The target was the energy transducer TonB from Prolixibacteraceae.

Target sequence: MKSKIWLLFLAVLMMPVAASAQEERKKDEGGAYFVVDEMPEFPGGNETLRSFLLENVNYPEEAKKDSITGKVFVSFVVDEAGKVIQIKIEKGVDPLLDQEALRVVGLMPTWKPGKENGEVVKVRFNLPVNFALD

Starting binder sequence: MKFKLKDFKVISKKKEGLFESVLLYWKKDGTSYYFEINQQYDKKRGKYDMWVFVHILKDGKLIKLPYGSDDIPDEYKELVEKARKKYLK

Here is the predicted structure of the unmutated complex.
């Protein structure tokens, strides 16, 4: 009786934690993954994402007049339903460009959600919105 | 600190149309470094648009540092250039 129970407890206590620790290190404080087996995908893929940005970005006239250019890095989460949530500026350029980048990211359709170990998960995505003048 | 390409493991590579990406990983002295190097060919401009994410995981904290091609810190430039040459062509 005692030896069987004792050996079972000992085996459980000695078994590895490595997989759990690695999985936790892939997440931010809000539980969103940074890197997963299957990354989220914009409907139609990366080419369609680029077309979406080109079609929906409105270059602010005041910024254009002042030749204000650059990449606004927007961070957001694609949730388990593929919805874009928790939109924020990770690295800005100018309030006018930053405001426009937030607006355009907020217009995004539902994405294909990301998967880790076969399960849909929240994934934090970072996207440059490029403001360039010809 | 110098980042040498030979110390990094390739975790993933992706090519989707004109977009290419490589994810590099290195762990040193309890610190994990992830370099995500991205580029997309811009047909209208005849050149690549490039951006980098550096993720640094230390003591359970994750620091995320985005860079465009024009503002990559000097300490990362050589690694990024060599990685683009080797993996994104």

Every structure and every effect on binding described here was predicted by computation, and none was measured.

## Design 1: D71Q

D71Q was predicted to weaken binding to the target. It replaced a negative charge in a binder loop with a neutral amide. Neither the starting binder nor the mutant settled into a reliable position on TonB, so we had no contacts to explain the difference. The starting binder remained the parent sequence.

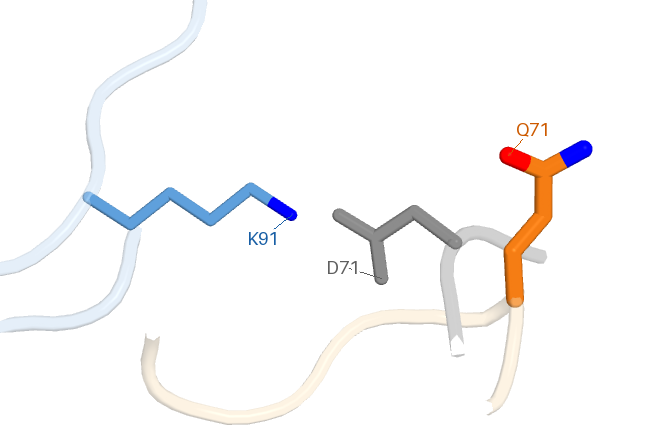
D71Q near target Lys91, with the old side chain in gray, the new one in orange and target residues in blue. Only one of the repeated predictions is pictured each time, with dashes for its possible hydrogen bonds; the discussion ignores those that don't recur across predictions.

## Design 2: L18R

Predicted binding after L18R was reduced, tentatively. Here a hydrophobic loop residue of the binder became long and positively charged. The placement on the target was uncertain with either side chain, and Leu18 stayed.

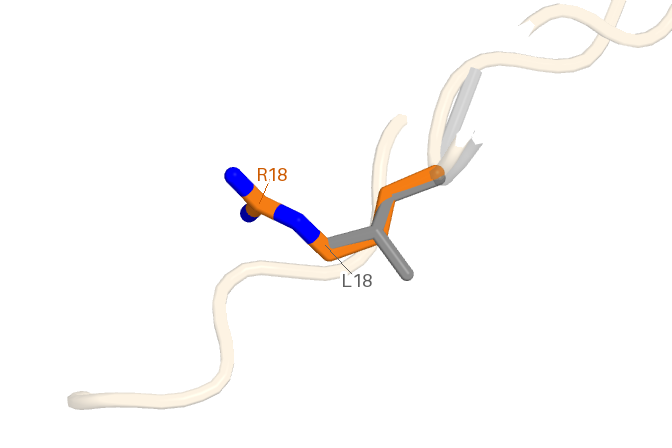
L18R, with the old binder laid onto the new pose and no target residue close enough to be drawn.

## Design 3: L18N

Against the parent sequence, L18N also came out weaker in predicted binding. Asparagine is small and neutral, so arginine's charge could not account for both losses. Perhaps this loop preferred a nonpolar residue, but with no dependable model of the complex, that was only a guess.

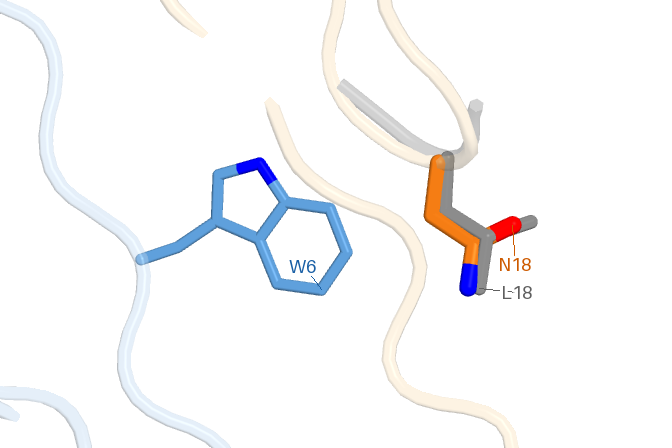
L18N near target Trp6, with the old binder laid onto the new pose.

## Design 4: F19Q

Carrying F19Q, the binder was expected to attach less firmly. Next door to Leu18, in the binder's second strand, an aromatic ring had given way to a polar side chain. Again we had no trustworthy contacts before or after, and Phe19 was kept.

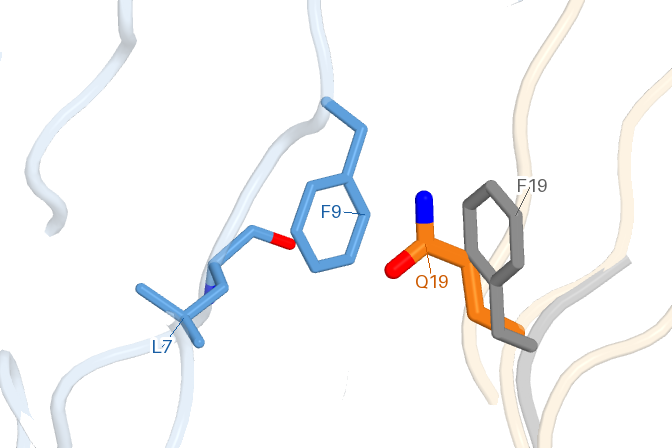
F19Q near target Leu7 and Phe9, with the old binder laid onto the new pose.

## Design 5: F53T

The computed effect of F53T on binding was detrimental. Threonine suits a strand, such as the binder's fourth, where it sat, but it offers far less nonpolar surface than phenylalanine. The binding arrangement remained unresolved, so the loss could not be tied to any target residue.

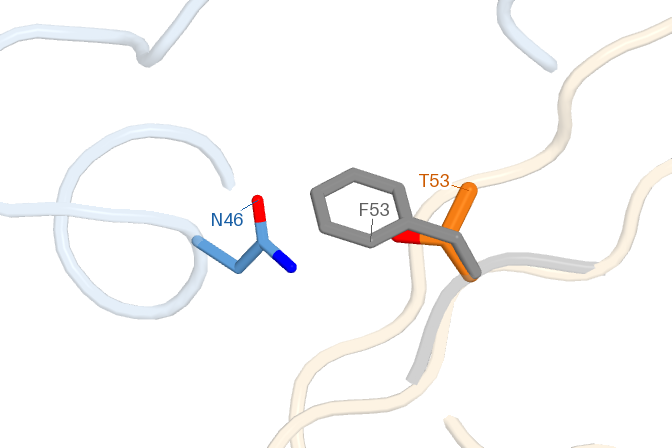
F53T near target Asn46, with the old binder laid onto the new pose.

## Design 6: K64I

Predicted affinity after K64I stood far above that of the parent sequence. For the first time the binder took up a well-defined position, with Ile64, in its fifth strand, resting against Glu90 in a target strand.

Now, you might have expected lysine to be the better neighbor for a glutamate. But glutamate also has a short hydrocarbon stem to lean on, and branched isoleucine favors strand structure. Either could have helped, although one contact hardly explained so large a change. K64I entered the parent sequence.

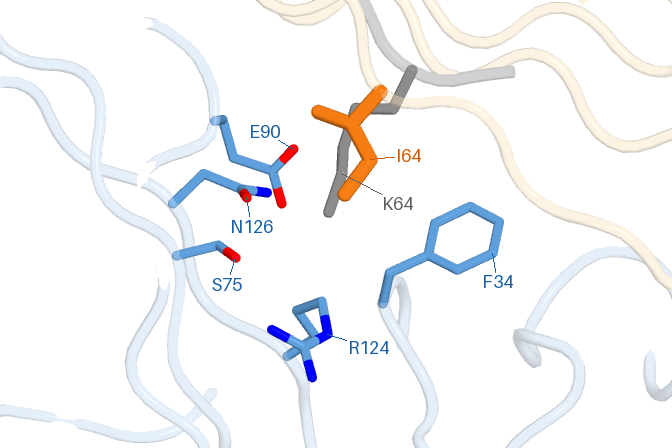
K64I among target Phe34, Ser75, Glu90, Arg124 and Asn126.

## Design 7: F53Y

F53Y was predicted to weaken binding sharply. In the new parent sequence, binder Phe53 lay against Phe73, Asn126 and Leu127 on the target's strands. With one added hydroxyl, the complex no longer had a credible arrangement. The likely reading was that this snug site tolerated a polar group poorly, and Phe53 was retained.

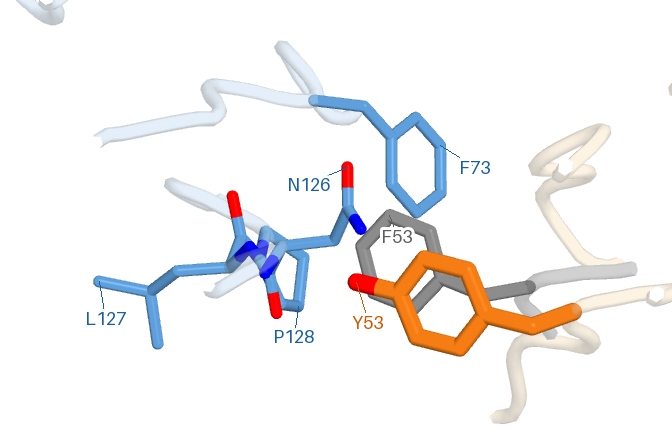
F53Y beside target Phe73, Asn126, Leu127 and Pro128.

## Design 8: S32Q

Binding after S32Q was improved in the prediction. Ser32, in the binder's third strand, had made no consistent contact with TonB. The longer glutamine just grazed target Glu24 and Arg25. A neutral amide is a reasonable neighbor for either charge, but so light a touch was a thin explanation for the gain. S32Q was carried forward.

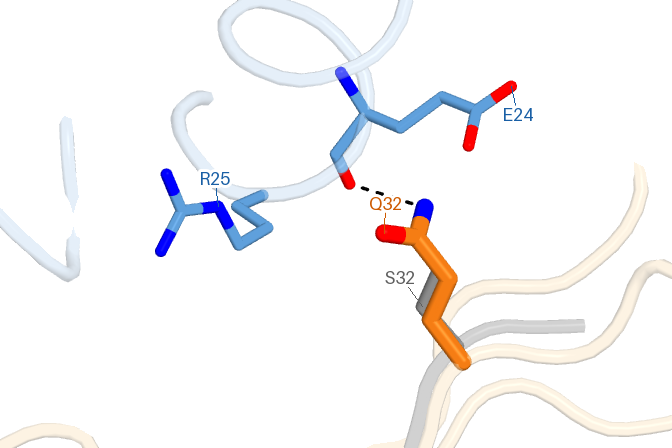
S32Q beside target Glu24 and Arg25.

## Design 9: Q40Y

Compared with the parent sequence, Q40Y was stronger in modelled binding. Both the old glutamine and the new tyrosine, also in the binder's third strand, leaned on Arg50 in a target helix. An aromatic ring gives arginine a broad, electron-rich face, which may have made the same contact more valuable.

Notice also that binder Glu16 gained a hydrogen bond to target Asn46, so part of the benefit may have been indirect. Q40Y joined K64I and S32Q in the parent sequence.

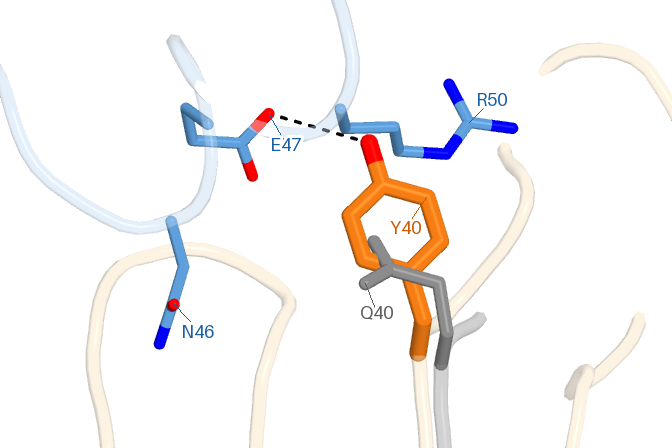
Q40Y near target Asn46, Glu47 and Arg50.

## Design 10: F53Y

Carrying F53Y on this updated background, the binder was expected to attach much less firmly. This time we could see the contacts. Tyr53 still lay against target Phe73 and Asn126, and it traded phenylalanine's packing on Leu127 for hydrogen bonds to the backbone of Asn126 and Leu127.

Why would new hydrogen bonds not help? A polar group must shed water to enter an interface, and these bonds may not have repaid that cost. Phe53 stayed.

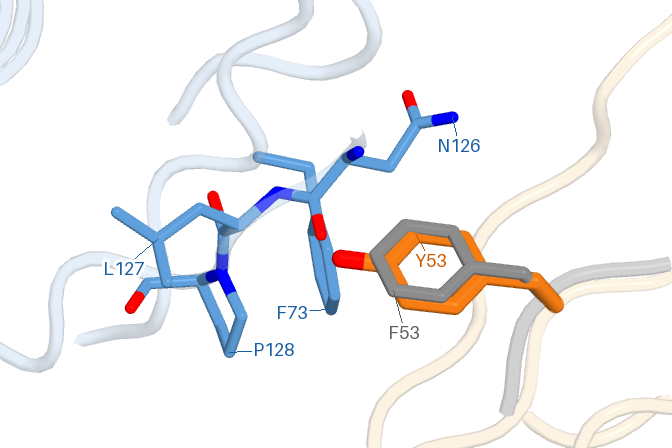
F53Y in the updated binder, beside target Phe73, Asn126, Leu127 and Pro128.

## Design 11: H55F

The predicted effect of H55F on binding was severely detrimental. His55, in the binder's fourth strand, had packed against Phe34 in a target loop, whereas phenylalanine found no lasting partner. The binder shifted, and its Phe53 lost contact with target Leu127. The larger, wholly nonpolar ring apparently could not take histidine's place without disturbing the fit, and the mutation was dropped.

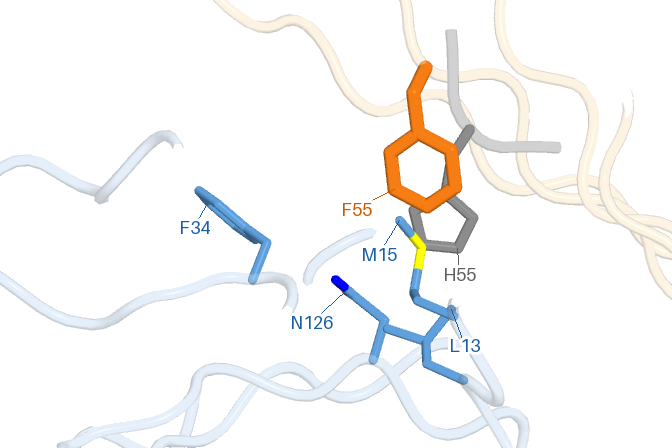
H55F with target Leu13, Met15, Phe34 and Asn126.

## Design 12: K89Q

Computed affinity after K89Q stood about level with that of the parent sequence. This was the binder's last residue, and neither lysine nor glutamine engaged the target in any steady way, which probably explained why the charge mattered so little. Lys89 was left in place.

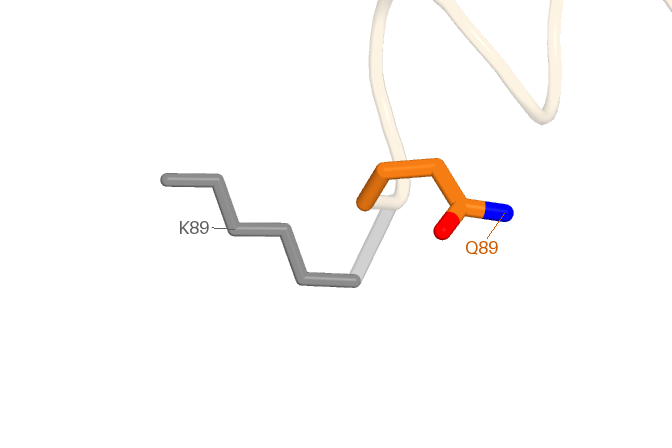
K89Q, with no target residue close enough to be drawn.

## Design 13: L62M

L62M was predicted to weaken binding. Leu62, in the binder's fifth strand, had touched both Asp28 and Phe34 in the target's loop, while methionine kept only Phe34. Both side chains are hydrophobic, so shape probably mattered: branched leucine seemed to fill this spot better than a slender, flexible chain. We kept Leu62.

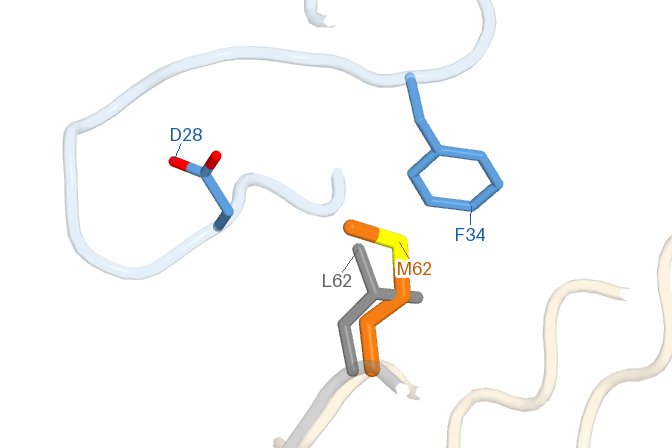
L62M beside target Asp28 and Phe34.

## Design 14: D49L

Predicted binding after D49L was greatly reduced. Asp49, in the binder's fourth strand, had formed a salt bridge with Lys71 on a target strand. Leucine could not pair with that charge, and the binder no longer had a clear position on TonB. This suggested that the bridge helped anchor the complex, and Asp49 remained.

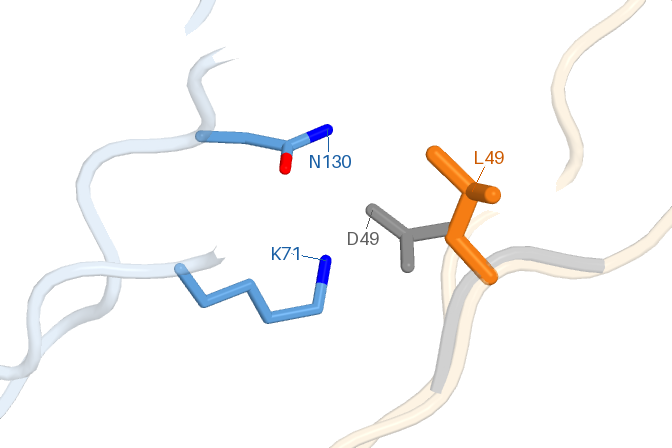
D49L near target Lys71 and Asn130, with the mutant laid onto the earlier design's pose.

## Design 15: F53H

Set against the parent sequence, F53H was far weaker in predicted binding. Histidine kept the packing with target Phe73 and Asn126, lost Leu127, and hydrogen-bonded to the backbone of Asn126. As with tyrosine, a ring with a polar group made a poor substitute despite finding a partner, so aromatic character alone did not seem to be enough.

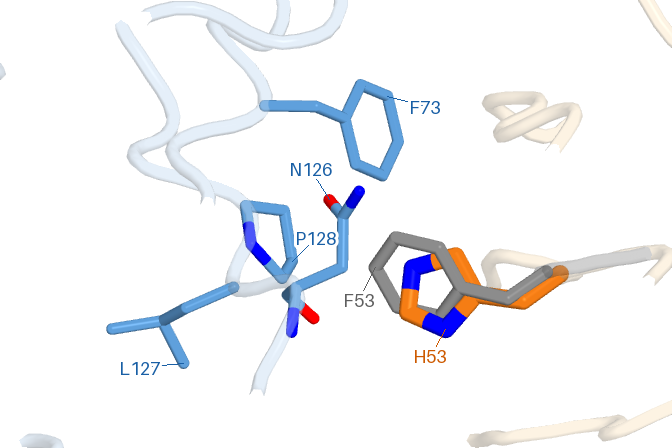
F53H beside target Phe73, Asn126, Leu127 and Pro128.

## Design 16: F53M

Carrying F53M, the binder was expected to attach about as firmly as the parent sequence. Methionine packed against target Phe73 and Asn126 and, like histidine, missed Leu127. So neither a ring nor the Leu127 contact appeared essential. What methionine shared with phenylalanine, and what threonine, tyrosine and histidine lacked, was a sizable side chain that was nonpolar throughout. With nothing gained, Phe53 stayed.

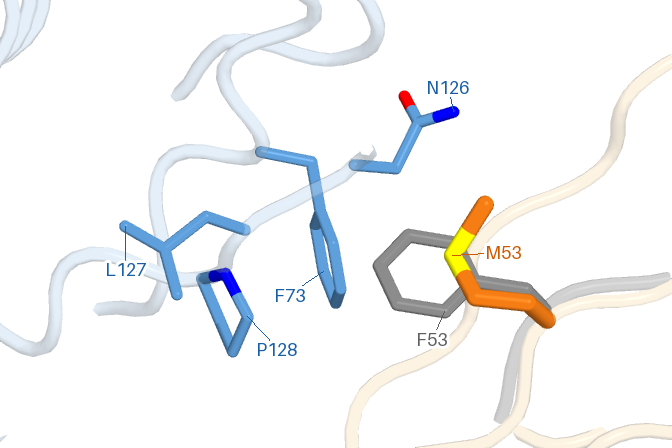
F53M beside target Phe73, Asn126, Leu127 and Pro128.

## What the target wanted

The best binder was design 9, carrying S32Q, Q40Y and K64I. It had a confidently modelled interface and far stronger predicted binding than the start.

Final binder sequence: MKFKLKDFKVISKKKEGLFESVLLYWKKDGTQYYFEINQYYDKKRGKYDMWVFVHILKDGKLIILPYGSDDIPDEYKELVEKARKKYLK

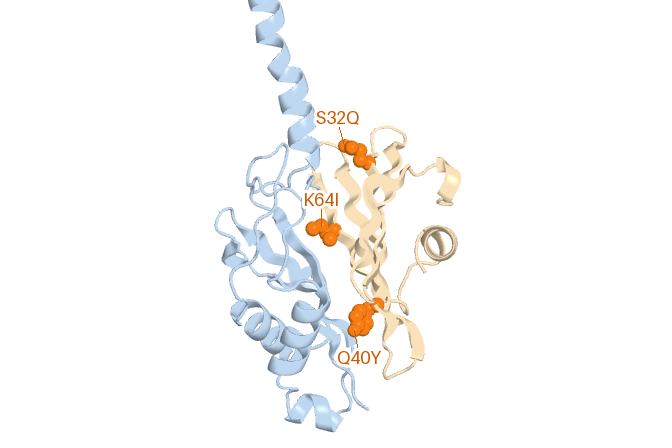
The final complex, with the target in pale blue, the binder in pale orange and the side chains that differed from the start as orange spheres.

The predictions favored nonpolar side chains against the target's strands: phenylalanine or methionine at binder position 53, facing Phe73 and Asn126, and isoleucine at 64, against Glu90. Binder Trp51 and Pro66 also packed around target Phe73, though neither was varied. At target Phe34, the preferred binder residues were His55 and Leu62.

Around that center, the predictions favored an acid at binder position 49 for target Lys71, tyrosine at 40 for Arg50 and, for less clear reasons, glutamine at 32. In the final model, binder Asp71 and Arg45 formed salt bridges with target Lys91 and Asp134, while binder Glu16, Leu18 and Phe19 met the target helix at Asn46 and Glu47.

The mutations to avoid, by these predictions, were polar groups at binder position 53, even ones that made hydrogen bonds, phenylalanine at 55, methionine at 62, and loss of the acid at 49. More tentatively, since they were tested before the binder had a settled position, so were polar replacements at 18 and 19 and loss of the charge at 71.